Interviewer: What is the target?

Designer: Cytochrome c from a candidate division NC10 bacterium, possibly just one domain. The site spans short helices and neighbouring loops.

Interviewer: The target sequence is: MSHAFAVRIGRPALAALVLTLGLGTWPSGVVAQAQAPWVAPESEKAKKNPTPSDKKTVEQGEKVAKINCVSCHGSKGKGDGPAAVALNPKPADWTSKRVQDMSDGEIFWKMTTGRGAMPAWRHLPENDRWAIVRYIRTLAGK

The starting minibinder is: MLEEIKELVRKIREAIREGDPEKKREYTRKLRKLLREYLGDEEAVETFFRVVRRAARRGNKPEL

Predicted structure:
Amino acid sequence: MSHAFAVRIGRPALAALVLTLGLGTWPSGVVAQAQAPWVAPESEKAKKNPTPSDKKTVEQGEKVAKINCVSCHGSKGKGDGPAAVALNPKPADWTSKRVQDMSDGEIFWKMTTGRGAMPAWRHLPENDRWAIVRYIRTLAGK
Amino acid sequence: MLEEIKELVRKIREAIREGDPEKKREYTRKLRKLLREYLGDEEAVETFFRVVRRAARRGNKPEL
Repeated sequence: MSHAFAVRIGRPALAALVLTLGLGTWPSGVVAQAQAPWVAPESEKAKKNPTPSDKKTVEQGEKVAKINCVSCHGSKGKGDGPAAVALNPKPADWTSKRVQDMSDGEIFWKMTTGRGAMPAWRHLPENDRWAIVRYIRTLAGK
Repeated sequence: MLEEIKELVRKIREAIREGDPEKKREYTRKLRKLLREYLGDEEAVETFFRVVRRAARRGNKPEL
């Protein structure tokens, strides 16, 4: 009798409550798949694109995008690049109203910080990131 | 050519699941060759692989 008691001494008070300690493990389900909205802080949304709105800047943005972005976003920016088959969620469609309704600052911020499969592009020169935003604007409704 | 690229991506993922490193290397070599033709730039090819690898890691872990 007493020997059996000693055997379990390591866990006396735990039983029921330790199992319910699953409180912290209750299916808090990793929400990484359900992802919160990817929305820039207001201060970032308010940033203005410092690059000129001209053909030269658009061409620079397109050149940089072909190297860095087209693999995923596609040559026409529709989110259908060759990598898209391996990505979830799929790359954003730059031609869409949803993207075009974002401020320049928000697009810049998303490119700079990345999230999930979208890498952070902070290492690209700042003017190149802004020039990509100028290029993206040319794709509206296409 | 895009369909061939997509098919190779699927085959590489299958080879990884099967634990077949020889098929993985063979299909990756073929994929890199096609990507050079499709993208026309070695940095763009490297970007493709960097993003696809990052996506695979995040599939196992939501944050790093």

How do they meet?

Designer: The binder's first two helices touch target Pro82 and Val85, while its third runs from target Ile67 to Gly116. Every structure and binding verdict here comes from prediction, not measurement.

Interviewer: The first step mutates the binder with p.Leu2Tyr and p.Arg50Met. Is the variant predicted to bind less well?

Designer: No, better binding is predicted, making this the incumbent. Leu2 touches target Pro82; Tyr2 extends across Asp80, Gly81 and Val85 too, hydrogen-bonding to Asp80's backbone. Arg50 only grazes target Trp121, whereas nonpolar Met50 rests against it and Pro119. Either mutation could contribute.

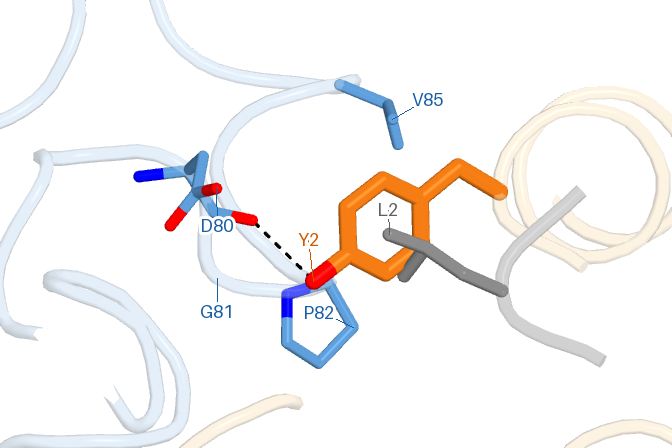
p.Leu2Tyr beside target Asp80, Pro82 and Val85, with the old side chain gray, the new orange and the target blue. In every panel, a dashed line is a polar contact in that particular model; only those that persist from model to model count as bonds in the text.

Interviewer: Does binding survive p.Leu39Ser with p.Arg54Tyr?

Designer: No, predicted binding falls sharply, leaving no reliable pose. Serine probably cannot replace Leu39 against target Ser71 and Pro82, and tyrosine may forfeit Arg54's hydrogen bond to the target's Gly116 backbone.

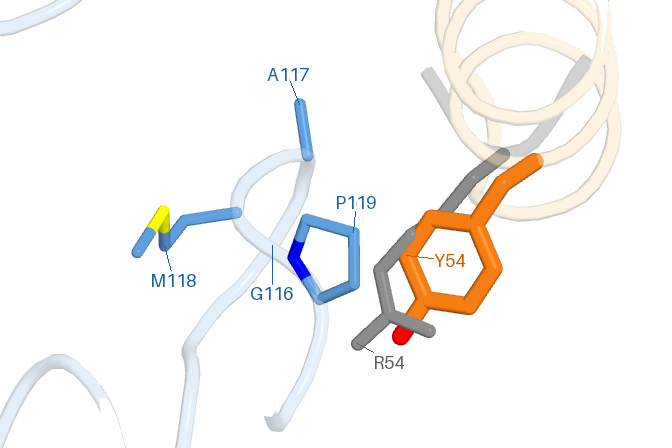
p.Arg54Tyr near target Gly116, Ala117 and Pro119.

Interviewer: Would p.Met50Arg with p.Pro62Tyr be preferred over the incumbent?

Designer: No, the incumbent is predicted to bind better. Restoring arginine loses Met50's packing against target Pro119 and Trp121. Loop position 62 makes no lasting contact either way, so the methionine probably matters more.

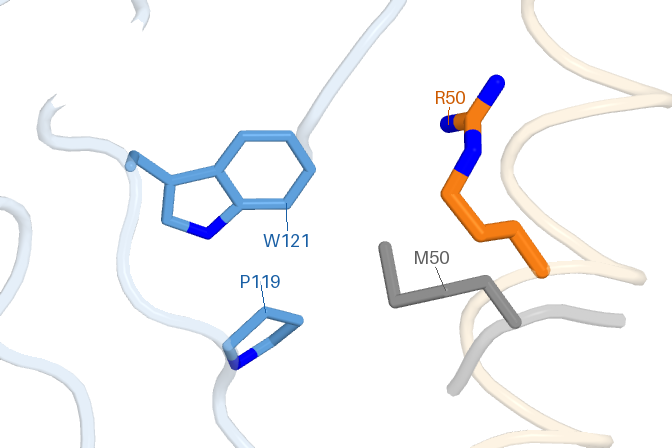
p.Met50Arg near target Pro119 and Trp121.

Interviewer: Is p.Ala44Asp with p.Phe48Leu expected to weaken binding?

Designer: Yes, severely, and the predicted pose becomes uncertain. Ala44 sits close enough for a backbone hydrogen bond with target Ser71, perhaps too close for aspartate. Leucine offers less surface than Phe48's ring against target Pro82 and Ala83.

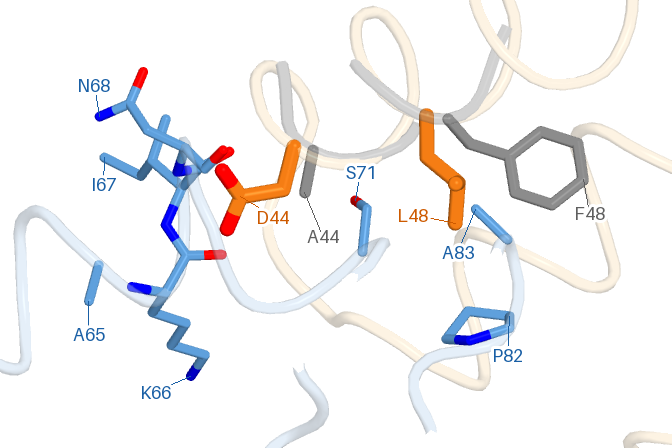
p.Ala44Asp and p.Phe48Leu, overlaid on the earlier pose, near target Ile67, Ser71 and Pro82.

Interviewer: Does binding withstand p.Leu39Trp with p.Glu43Trp?

Designer: No, it is predicted to be far weaker, without a dependable pose. Leu39 fits against target Ser71 and Pro82, and Glu43 against Ile67. Bulky tryptophans may not fit there.

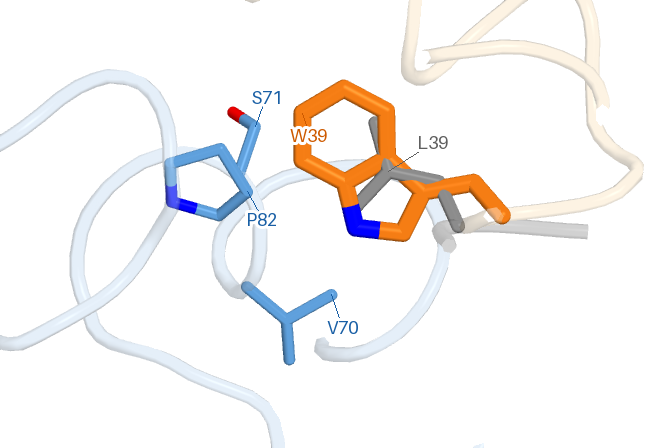
p.Leu39Trp near target Val70, Ser71 and Pro82.

Interviewer: Is p.Tyr2Lys with p.Asn60Asp preferable to the incumbent?

Designer: No, predictions favor the incumbent. Lys2 gains a salt bridge with target Asp80 but surrenders tyrosine's backbone hydrogen bond and broad packing. Position 60 stays unengaged, suggesting that an exposed charge pair is a poor substitute for the ring.

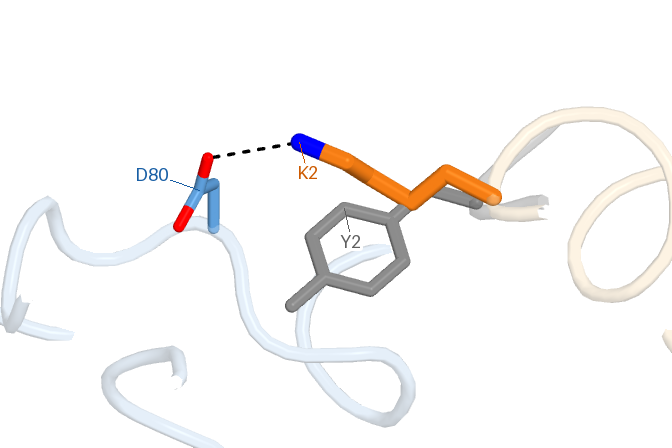
p.Tyr2Lys near target Asp80, with the old binder overlaid on the new pose.

Interviewer: Would p.Arg54Tyr with p.Lys61Ser be expected to bind less well?

Designer: Yes, predicted binding is weaker. Tyr54 retains packing against target Ala117 and Pro119 but loses the Gly116 hydrogen bond. Previously unengaged position 61 now bonds to the target's Ala86 backbone, apparently without compensating. The pose holds, hinting that p.Leu39Ser contributes to the earlier collapse.

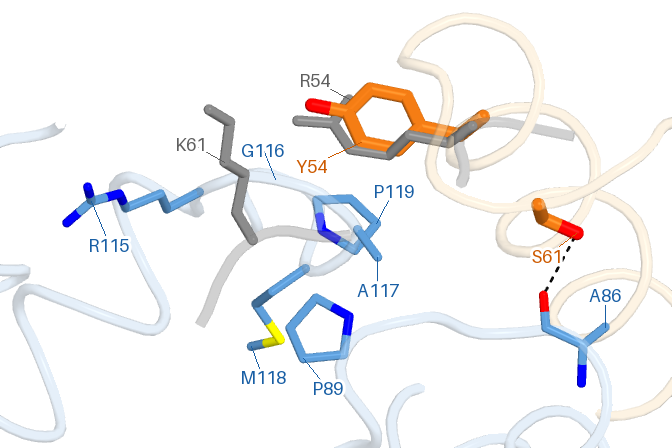
p.Arg54Tyr and p.Lys61Ser near target Ala86, Gly116, Ala117 and Pro119.

Interviewer: Does binding survive p.Val9Leu with p.Glu63Pro?

Designer: Yes, predicted binding improves, and this becomes the incumbent. Val9 has no lasting contact, Leu9 merely brushes target Val85 and Ala86, and position 63 remains unengaged. The contacts do not really explain the gain.

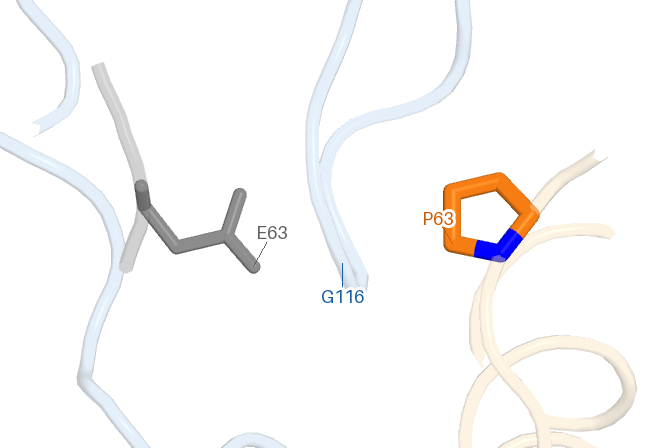
p.Glu63Pro and target Gly116, with the old binder overlaid on the new pose.

Interviewer: Would p.Glu43Ile with p.Ala44Gln be preferred?

Designer: No, the incumbent is predicted to bind far better. Ile43 still touches target Ile67. Gln44 keeps the Ser71 backbone bond and trades Ile67 packing for a bond to Lys66's backbone. However, binder Leu39, Thr47 and Met50 all lose contacts, so the larger residue may disturb the helix's seating.

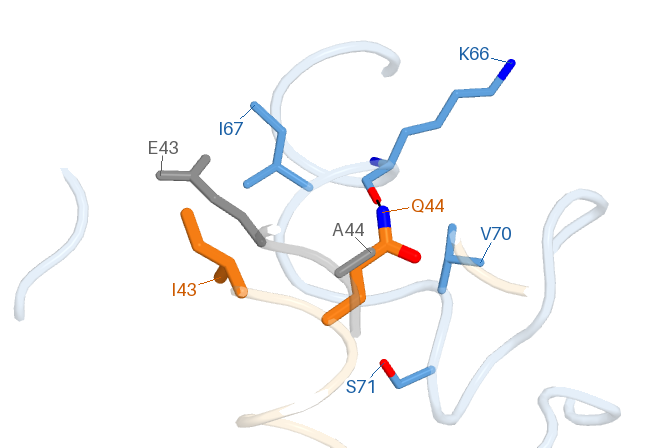
p.Glu43Ile and p.Ala44Gln near target Lys66, Ile67 and Ser71.

Interviewer: Is p.Ile5Phe with p.Arg58Asn predicted to bind less well?

Designer: Yes, modelled binding is weaker. Phe5 touches target Pro82 as isoleucine does, but binder Leu39 loses that contact. The shorter Asn58 also gives up arginine's contact with target Gly116. Either loss could matter.

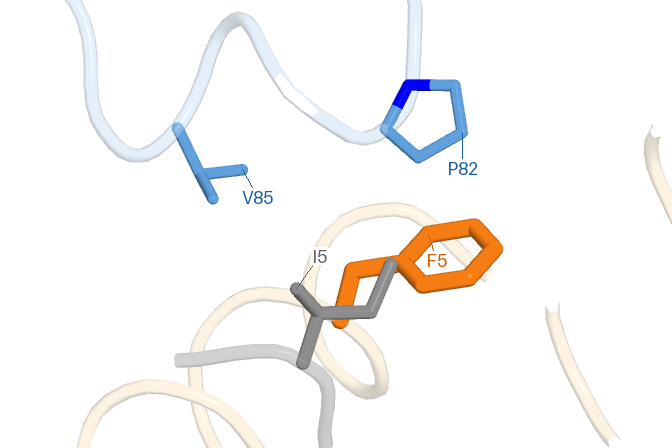
p.Ile5Phe near target Pro82 and Val85.

Interviewer: Does binding stay intact with p.Ile5Gln and p.Ala55Tyr?

Designer: No, it is predicted to weaken. Gln5 keeps touching target Pro82 and bonds to its backbone. Where Ala55 scarcely reaches, Tyr55 meets target Leu87 and Ala117 and bonds to Asn88's backbone. Binder Arg54 loses target Pro119, though, and extra hydrogen bonds may not repay disturbed packing.

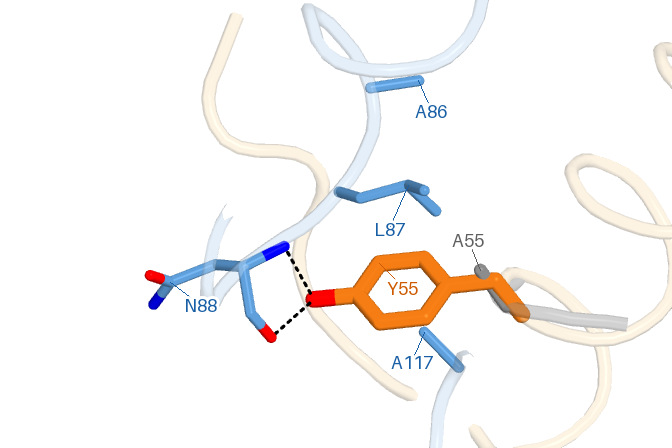
p.Ala55Tyr near target Leu87, Asn88 and Ala117.

Interviewer: Would p.Leu35Gln with p.Phe48Asn beat the incumbent?

Designer: No, predicted binding is much worse, with no trustworthy pose. Both original residues cover target Pro82, and Phe48 also meets Ala83. Polar amides probably suit this nonpolar patch poorly.

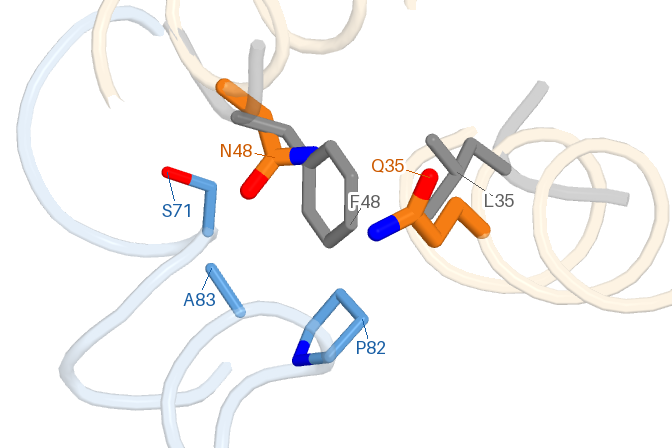
p.Leu35Gln and p.Phe48Asn near target Pro82 and Ala83.

Interviewer: Would one anticipate a loss from p.Thr47His with p.Val52Met?

Designer: Yes, binding is predicted to weaken. His47 keeps threonine's bond to the target's Ile67 backbone and its Asn68 and Trp121 contacts, but shifts its packing from Ser71 to Ile67. Met52, like valine, touches target Ala83 and Ala86. Such modest differences leave the cause unclear.

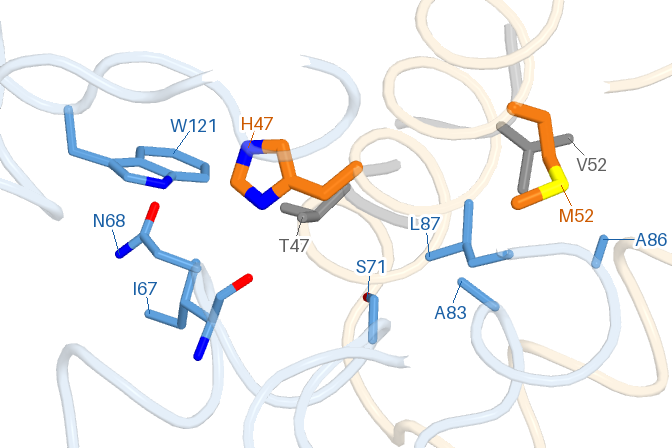
p.Thr47His and p.Val52Met near target Ile67, Ser71, Ala86 and Trp121.

Interviewer: Does binding survive p.Ile5Met with p.Phe48Leu?

Designer: No, predicted binding drops steeply and no convincing pose remains. Both original residues touch target Pro82. Every variant replacing Phe48 loses its pose, suggesting the ring is an anchor, although it never changes alone.

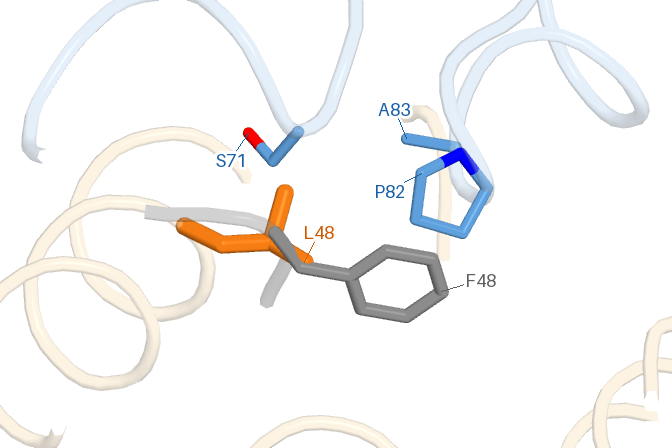
p.Phe48Leu near target Ser71, Pro82 and Ala83.

Interviewer: Would p.Leu9Thr with p.Arg54Val be favored?

Designer: No, the incumbent binds far better in the predictions. Thr9 loses leucine's faint contacts. Short Val54 only skims target Gly116 and Ala117, losing arginine's hydrogen bond and Pro119 packing, which may explain why the pose shifts.

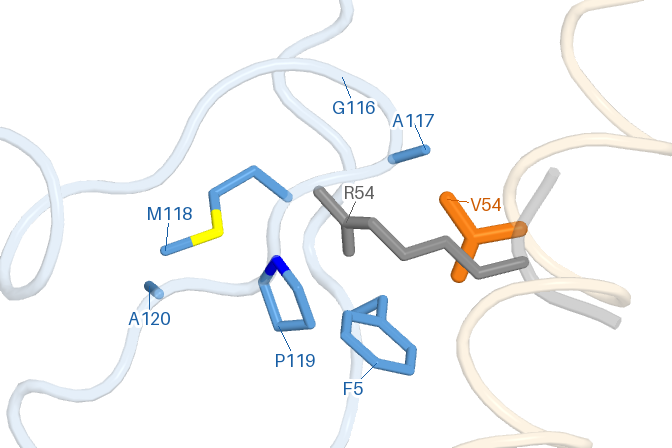
p.Arg54Val near target Gly116, Ala117 and Pro119.

Interviewer: Is p.Lys6Glu with p.Glu43Lys expected to weaken binding?

Designer: No, comparable binding is predicted, and the incumbent stays. Position 6 still touches target Val85, and position 43 Ile67. These contacts probably use the side chains' carbon stems, whichever charge they carry.

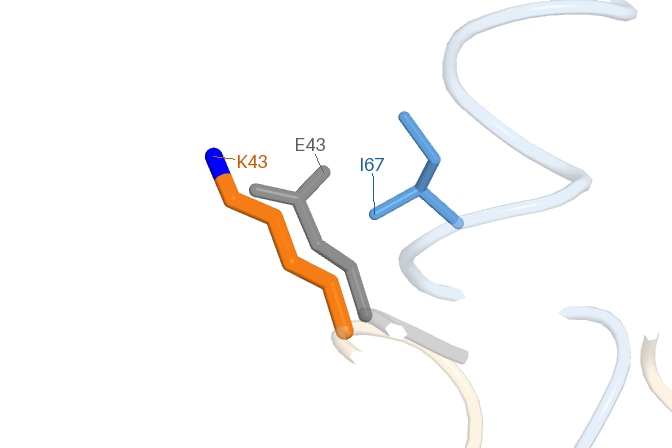
p.Glu43Lys beside target Ile67.

Interviewer: Does binding hold up under p.Thr47Val with p.Lys61Gly?

Designer: Yes, predicted binding improves, giving a new incumbent. Val47 loses threonine's bond to the target's Ile67 backbone but keeps packing against Asn68, Ser71 and Trp121. A similarly shaped, nonpolar residue may suit that spot. Position 61 has no stable contact either way, though glycine could help indirectly.

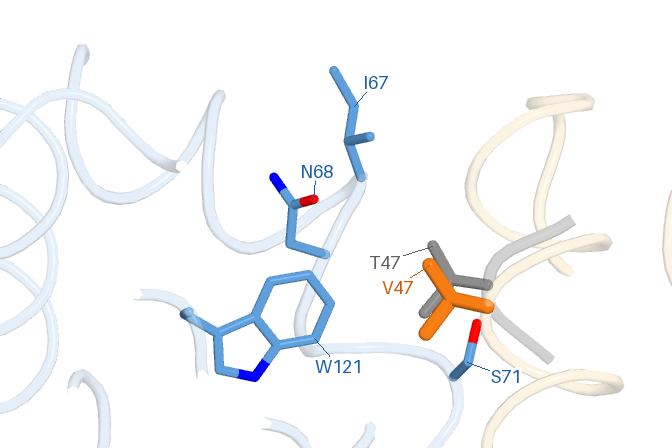
p.Thr47Val near target Ile67, Asn68, Ser71 and Trp121.

Interviewer: Would p.Met50Glu with p.Arg54Phe be preferred?

Designer: No, the incumbent is expected to bind better. Charged Glu50 abandons target Pro119 and Trp121. Phe54 preserves the Ala117 and Pro119 packing but cannot bond to Gly116. Binder Arg58 takes over that bond, apparently without offsetting the losses.

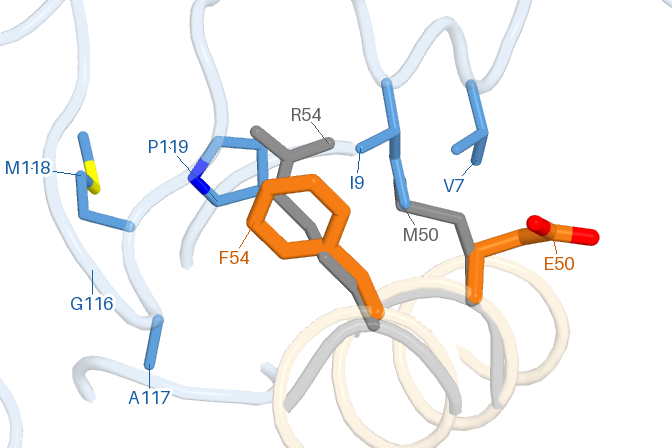
p.Met50Glu and p.Arg54Phe near target Gly116, Ala117 and Pro119, with the old binder overlaid on the new pose.

Interviewer: Which design is best overall?

Designer: The one carrying p.Leu2Tyr, p.Val9Leu, p.Thr47Val, p.Arg50Met, p.Lys61Gly and p.Glu63Pro. It has a confidently modelled interface and far better predicted binding than the start.

Its sequence is: MYEEIKELLRKIREAIREGDPEKKREYTRKLRKLLREYLGDEEAVEVFFMVVRRAARRGNGPPL

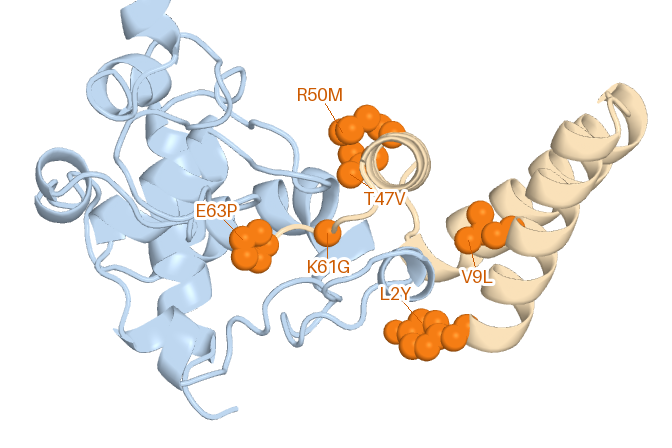
The final complex, with the target pale blue, the binder pale orange and the changed side chains as orange spheres.

Interviewer: What does this target want from a binder?

Designer: The predictions favor nonpolar cover for target Pro82, from binder Phe48, Leu35, Leu39 and Ile5, with Tyr2 adding a ring and a hydrogen bond to Asp80's backbone. Along the third helix, they favor small Ala44 beside target Ser71, compact Val47 and flexible Met50 against Trp121, and Arg54 reaching the Gly116 backbone. Charge seems negotiable at binder positions 6 and 43.

They disfavor replacing Phe48 or Arg54, enlarging Ala44, resizing Leu39, putting charge at position 50, and trading packing for extra polar contacts. Since the mutations come in pairs, each preference remains an inference.